Fitting a minibinder to a Thermotoga hydrolase

The binder covers a largely hydrophobic, mostly helical surface of a HAD subfamily IIIA hydrolase from Thermotoga, with charged side chains around its edges. It has 70 residues and lays two helices against that surface. Every structure and binding outcome here is computed, and none is measured.

Target sequence: MKVERVERVEDIDFEGLLKEGYTCFFFDFDNTLVPWKESKLEESKRRLLIELAKKARVVVVSNGKPRKVDLPVMFIWRAGKPFSLKLWRFLKKEKIDPKRCVMIGDQIFTDVLTGKIFGFRVIKVEPISAKEFFGTKILRFFEKILEGKVR

Starting binder: SEQEDVLGFLDFLLANSEMMDRAFEEVAEEIRAEGGPGAERQAEALLREFEEIKRVIRRERERLLRLLRQ

Predicted structure:
């Protein structure tokens, strides 16, 4: 199955997705909403997410360290994508149906995989600044998450 | 408990193993389709790593089940 692709977040037909019954939208942060390592969104993206958040649940899901971001939505930092225990806990706690969720991000190894693993609809965007290559071993990252939880 | 949460997460992953298989296969195909030097090696490495991840999931699930029975 081909991954759905658009160039930018602004190119996504969110009204169409809402009409199809999607109620929860997960966004990657770096290279999806801001250039890599930045924290300030363009006003057009910021406004778009604020307006979407009035109609649906909007959550930013990042493997990065917490940063202060002028965006009044929920953030899950250090999410551990693609095998995110934090995301799984969030879905359980909030009783969110994965079939009504969309994952939006620029990275195949983290964002696309996360969406596919959790059963979300996935929309891949082009990275804003530079492609981030996921060269880190997924296995070691997964083991690290488990080590902190089962000792 | 934390151990019960991790067990539940591992059960979730195993219950969705066909989805995970497809996800990794589709990502490997995306890597191959982009091409470039080493694309085939990267795709193969990803799939090998995924097979090891599946073994770790099963092993840790069994370990947690034994631990929680005590």
């Amino acid at each position: 199955m081909k991954v759905e692709r658009v160039e930018r977040v602004e190119d996504i037909d969110f009204e169409g997705l809402l009409k199809e019954g999607y109620t929860c939208f997960f966004f990657d942060f770096d290279n999806t909403l801001v250039p890599w390592k930045e924290s300030k969104l363009e006003e057009s993206k910021r406004r778009l997410l604020i307006e979407l958040a009035k109609k649906a649940r909007v959550v930013v899901v990042s493997n990065g360290k917490p940063r202060k971001v002028d965006l009044p939505v929920m953030f899950i930092w250090r999410a551990g994508k693609p095998f995110s225990l934090k995301l799984w806990r969030f879905l359980k706690k909030e009783k969110i149906d994965p079939k009504r969720c969309v994952m939006i991000g620029d990275q195949i190894f983290t964002d696309v995989l996360t969406g596919k693993i959790f059963g979300f609809r996935v929309i891949k965007v082009e990275p804003i600044s530079a492609k981030e290559f996921f060269g880190t071993k997924i296995l070691r990252f997964f083991e690290k998450i488990l080590e902190g939880k089962v000792r | 408990s934390e151990q019960e949460d991790v067990l539940g997460f591992l059960d979730f992953l195993l219950a969705n193993s066909e989805m995970m298989d497809r996800a990794f296969e589709e990502v490997a195909e995306e890597i191959r389709a982009e091409g470039g030097p080493g694309a085939e090696r990267q795709a193969e490495a990803l799939l090998r790593e995924f097979e090891e991840i599946k073994r770790v999931i099963r092993r840790e699930r069994e370990r947690l089940l034994r631990l929680l029975r005590q």

Each round edits the binder and compares the result with the parent, the best design so far.

Do alanine in place of Leu13 and leucine in place of Glu49 help or hurt? They hurt predicted binding badly, and the parent stays. Leu13 rests on the target's Phe83 and Phe142, where alanine keeps no lasting contact. Glu49 hydrogen-bonds to the target's backbone at Ile138 and Leu139, which a leucine side chain cannot do, although it packs against Leu139 and Phe142. Either loss could matter.

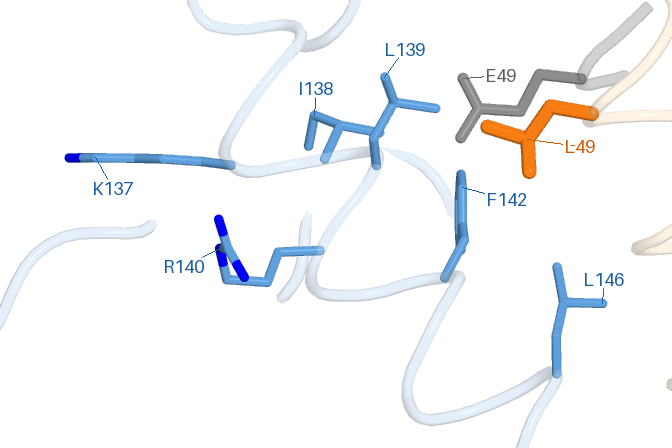
Leucine in place of Glu49 near the target's Ile138, Leu139 and Phe142, with the old side chain gray, the new one orange and target residues blue. Here and below, any dashes link polar atoms that lie close in one sampled model; the description keeps to bonds found in a majority of the models.

Would you expect threonine in place of Val27 and valine in place of Ile31 to push affinity up or down? Up, in the prediction, and this design becomes the parent. Val27 packs against the target's Ile108 and Leu113, which threonine only grazes, while position 31 stays on the target's Phe109. Elsewhere, the binder's Glu34 gains a salt bridge to the target's Arg5. The first helix may settle differently, but the edited contacts alone do not explain the gain.

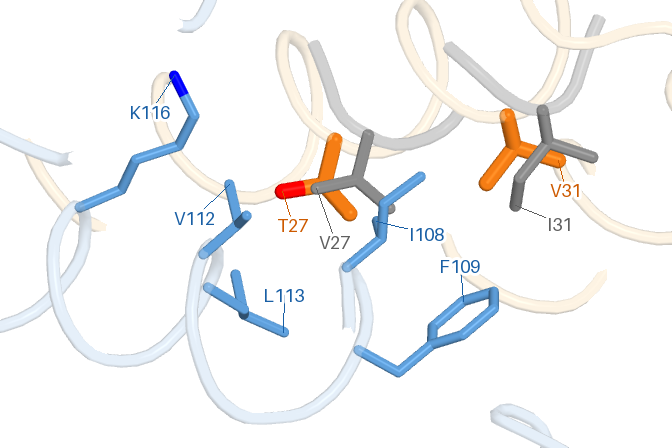
Threonine in place of Val27 and valine in place of Ile31, by the target's Ile108, Phe109 and Leu113.

Do tryptophan in place of Gly8 and aspartate in place of Val31 improve the fit? No, modelled binding worsens sharply, so both are dropped. Tryptophan packs against the target's Trp88, which glycine hardly reaches. Aspartate still meets the target's Phe109, but puts a charge where a hydrophobic side chain sat. The cost of stripping water from that charge is a plausible cause.

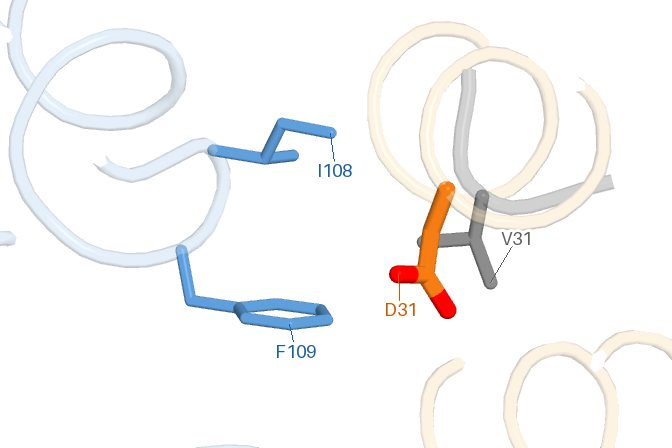
Aspartate in place of Val31, beside the target's Ile108 and Phe109.

Do arginine in place of Glu26 and isoleucine in place of Leu46 help or hurt? They hurt, by a large predicted margin, and neither is kept. Glu26 forms a salt bridge with the target's Lys116, whereas arginine carries the same charge as lysine and lies against the target's Met1 instead. Isoleucine preserves leucine's contact with the target's Phe109, so the lost charge pair is the likelier culprit.

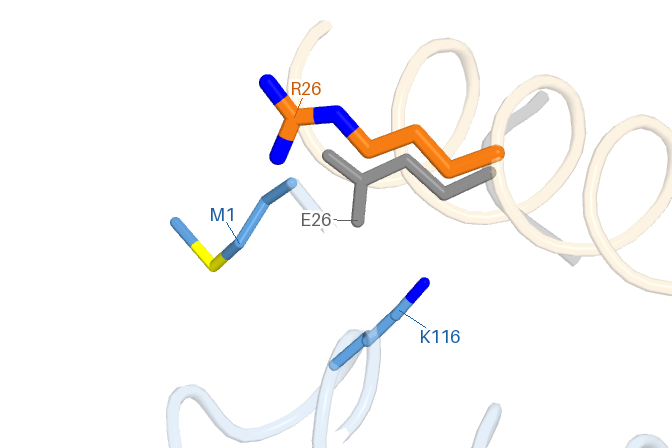
Arginine in place of Glu26, with the target's Met1 and Lys116.

Which way do tryptophan in place of Phe9 and phenylalanine in place of Ile53 move affinity? Down, as computed, and the parent stands. Phe9 sits among the target's Phe83, Ser84, Leu85 and Trp88. Tryptophan gives up Ser84, hydrogen-bonds to the backbone of Phe83 and reaches Phe142 and Leu146. Position 53 loses the target's Ile138, and the binder's Leu13 loses both its phenylalanine partners. The larger rings may crowd a region that is already filled.

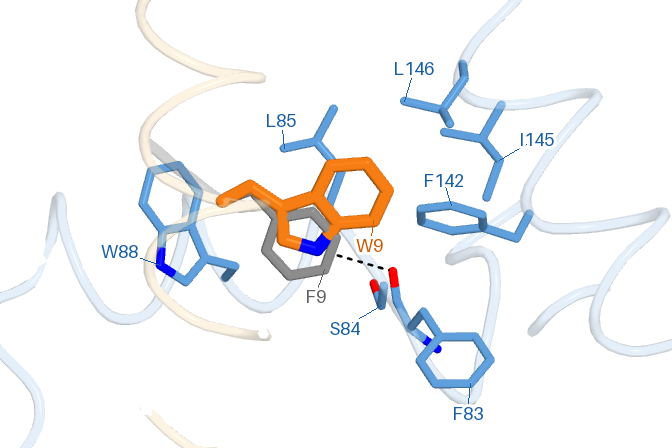
Tryptophan in place of Phe9, among the target's Phe83, Leu85, Trp88 and Phe142.

Is the interface more complementary with lysine in place of Glu2 and leucine in place of Glu49? No, predicted binding worsens, and the edits are discarded. Lysine forfeits Glu2's salt bridges to the target's Arg89 and Lys149. Leucine again gives up the backbone hydrogen bonds, this time lying against the target's Phe142 and Leu146. Both designs with Leu49 lose ground, which suggests those bonds matter, though each carries another edit.

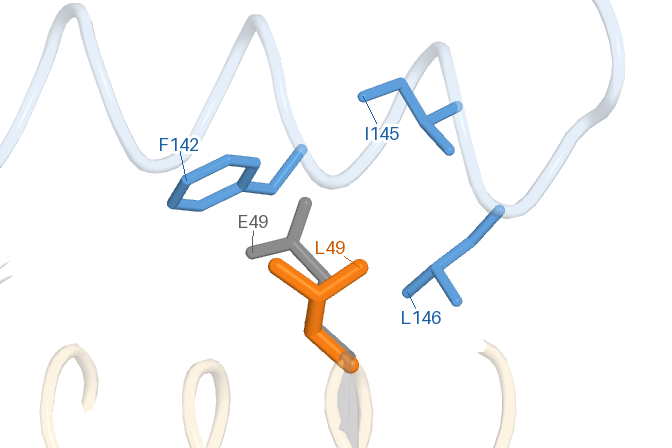
Leucine in place of Glu49 near the target's Phe142 and Leu146, with the old binder laid onto the new pose.

Do alanine in place of Phe9 and asparagine in place of Ala23 help or hurt? They hurt predicted binding severely, and the parent remains. Alanine removes the ring that lies between the target's Phe83 and Trp88, and asparagine adds polar bulk where Ala23 meets the target's Lys116 and Ile117. The edited binder cannot be placed reliably, so its contacts offer no explanation, but losing the ring seems costly.

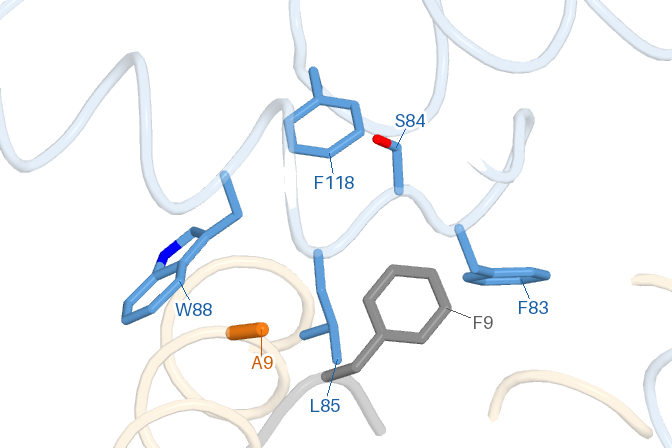
Alanine in place of Phe9, with the target's Phe83, Leu85, Trp88 and Phe118.

In your view, do alanine in place of Arg41 and valine in place of Arg63 raise or lower affinity? Neither, the prediction suggests, so the parent is unchanged. Position 41 has no persistent target contact either way. Arg63 only brushes the target's Val150, while valine packs against Val150 and Arg151. Extra contact at the target's chain end apparently adds little.

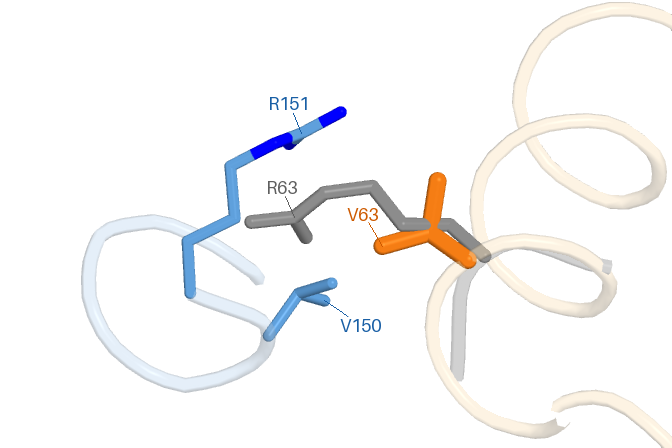
Valine in place of Arg63, by the target's Val150 and Arg151.

Do glutamate in place of Gly8 and leucine in place of Glu52 improve complementarity? No, computed binding is about the same, and neither goes forward. Glutamate gains packing on the target's Trp88 and a salt bridge to its Lys92, while leucine rests on the target's Leu139 just as Glu52 does. A peripheral salt bridge may barely repay the water it displaces.

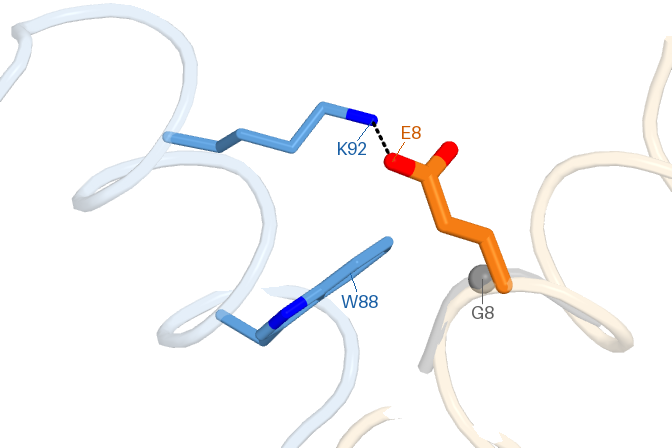
Glutamate in place of Gly8, with the target's Trp88 and Lys92.

Do tryptophan in place of Phe12 and arginine in place of Gly36 help or hurt? They help predicted binding, and both enter the parent. Tryptophan keeps phenylalanine's contacts with the target's Trp88 and Phe118 and extends to Ile117. Position 36, in the binder's loop, has no steady partner before or after. The broader ring is the likelier source of the gain, though an indirect effect of the loop is possible.

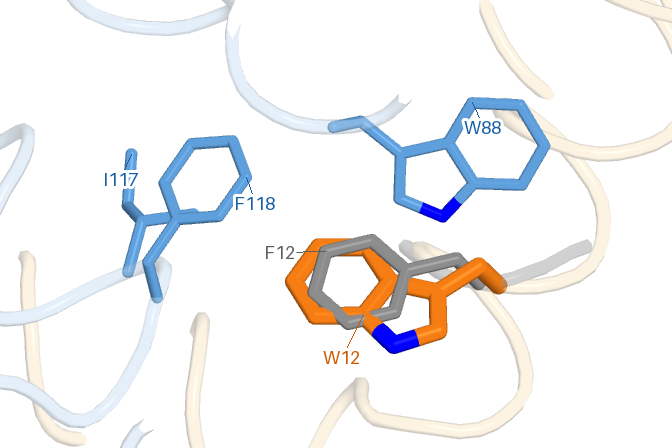
Tryptophan in place of Phe12, against the target's Trp88, Ile117 and Phe118.

Do you think threonine in place of Leu13 and serine in place of Glu60 send affinity up or down? Neither direction, as modelled, and the parent is retained. Threonine still packs against the target's Phe83, so leucine's full length seems dispensable here. Serine weakens the contact Glu60 makes with the target's Leu146, at no evident net cost.

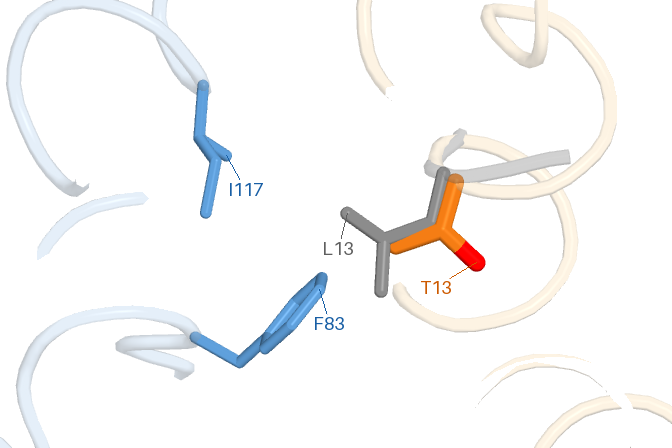
Threonine in place of Leu13, near the target's Phe83 and Ile117.

Do phenylalanine in place of Met20 and aspartate in place of Glu49 make a better match to the target? No, predicted binding hardly moves, and the parent stays. Position 20 keeps the target's Phe83 and adds Ile117. Aspartate loses the target's Thr136 but, unlike leucine, preserves the backbone hydrogen bonds at Ile138 and Leu139. The carboxylate appears to matter more than the length of the side chain.

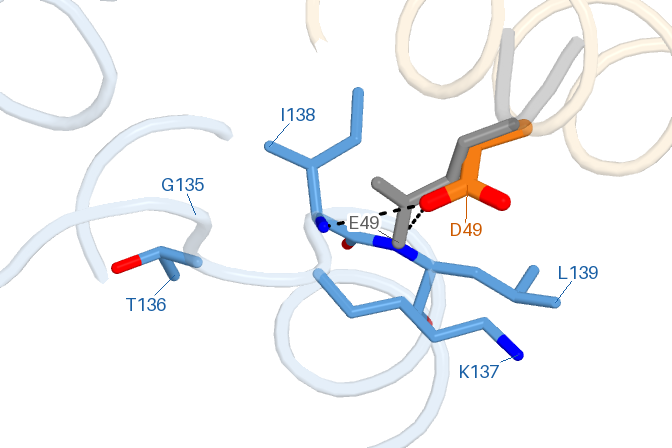
Aspartate in place of Glu49, beside the target's Thr136, Ile138 and Leu139.

Do glutamate in place of Leu13 and proline in place of Glu60 help or hurt? They hurt greatly in the prediction, and both are set aside. Position 13 loses the target's Phe83, as it does with alanine, and position 60 loses the target's Leu146. The binder's Glu49 also lets go of the target's Ile138. Charge suits an aromatic patch poorly and proline disrupts helices, so either could be responsible.

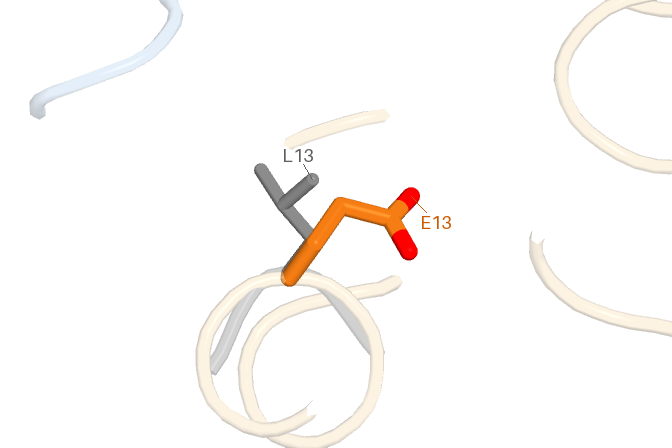
Glutamate in place of Leu13, with the old binder laid onto the new pose and no target residue close enough to draw.

What is your guess for valine in place of Thr27 and arginine in place of Leu65: higher affinity or lower? Neither, by the computation, so Thr27 and Leu65 remain. Valine packs against the target's Ile108, Phe109 and Leu113, which threonine touches only lightly, and position 65 stays clear of the target. Either small, branched side chain seems acceptable at position 27.

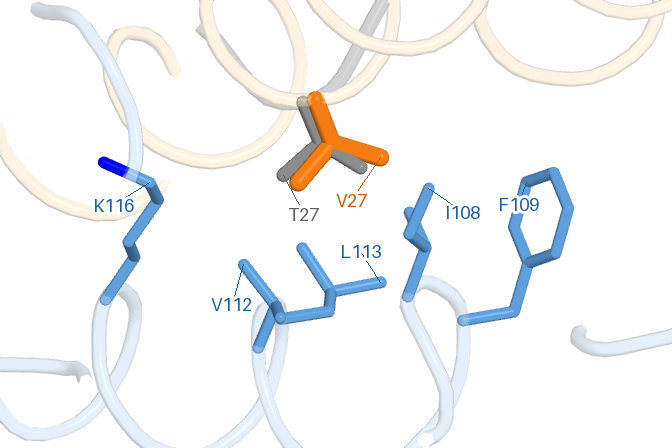
Valine in place of Thr27, facing the target's Ile108, Phe109 and Leu113.

Do phenylalanine in place of Leu46 and methionine in place of Phe50 improve the fit? Yes, predicted binding improves, giving a new parent. Leu46 meets only the target's Phe109, while phenylalanine also reaches Leu113 and Ile138. Phe50 has no stable target contact, but flexible methionine finds the target's Phe83 and Ile138. Together they seem to fill the hydrophobic surface better, and the credit is shared.

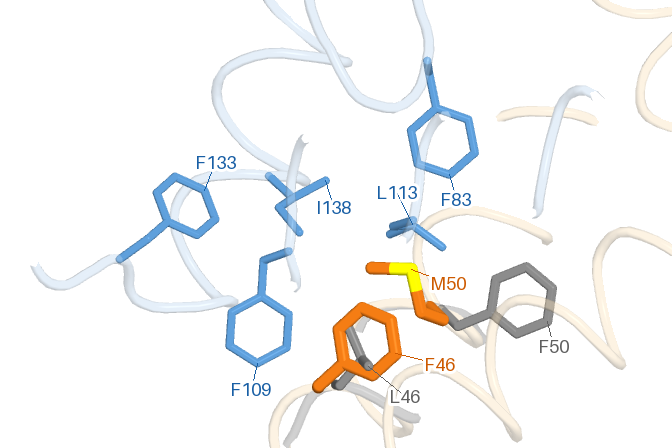
Phenylalanine in place of Leu46 and methionine in place of Phe50, among the target's Phe83, Phe109, Leu113 and Ile138.

Do arginine in place of Met19 and isoleucine in place of Val31 help or hurt? Neither, in the prediction, and they are not adopted. Where methionine skims the surface, arginine hydrogen-bonds to the target's backbone at Ile117 and packs against Gly119. Isoleucine keeps the target's Phe109 but loses Ile108, and the binder's Glu26 loses a hydrogen bond to the target's Met1. Gains and losses may cancel.

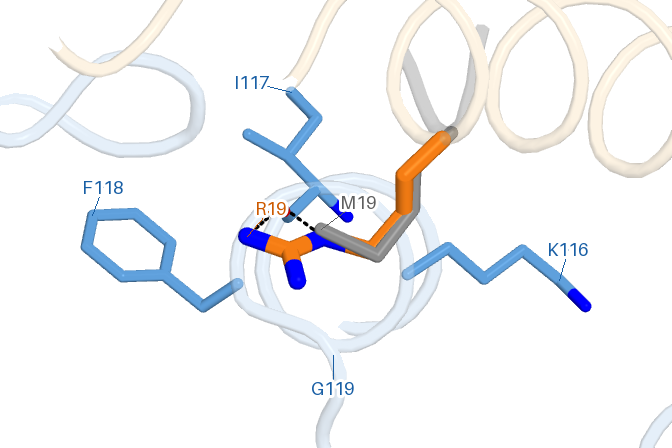
Arginine in place of Met19, near the target's Lys116, Ile117 and Gly119.

The best design carries Trp12, Thr27, Val31, Arg36, Phe46 and Met50. Its interface is modelled with confidence, and its predicted binding is far better than that of the starting binder.

Final binder: SEQEDVLGFLDWLLANSEMMDRAFEETAEEVRAEGRPGAERQAEAFLREMEEIKRVIRRERERLLRLLRQ

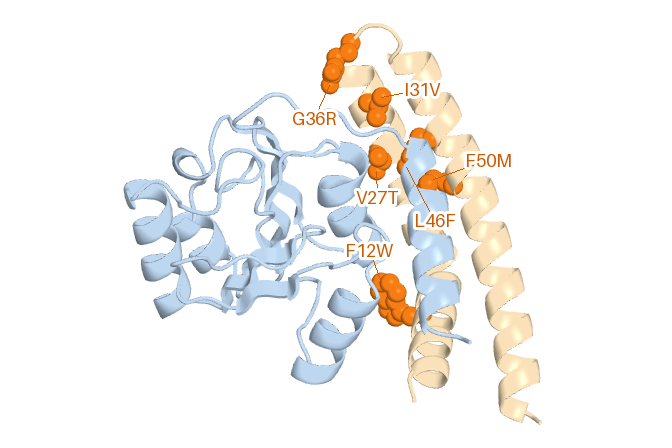
The whole final complex, with the target pale blue, the binder pale orange and side chains that differ from the start as orange spheres.

Although paired edits leave individual credit uncertain, the predictions favor a well-fitted hydrophobic core. That means the binder's Phe9 and Trp12 at the target's Trp88 and Phe118, leucine or threonine at 13 against Phe83, and Phe46, Met50 and Ile53 across Phe109, Ile138, Phe83 and Phe142. Small, uncharged, branched side chains suit positions 27 and 31.

Around that core, the predictions favor acidic binder residues: Glu2 facing the target's Arg89, Glu26 facing Lys116, and glutamate or aspartate at 49 to bond with the backbone of Ile138 and Leu139. They argue against reversing those charges or putting leucine at 49, adding charge at 13 or 31, shrinking Phe9, enlarging positions 9 and 53 together, and placing proline in the second helix.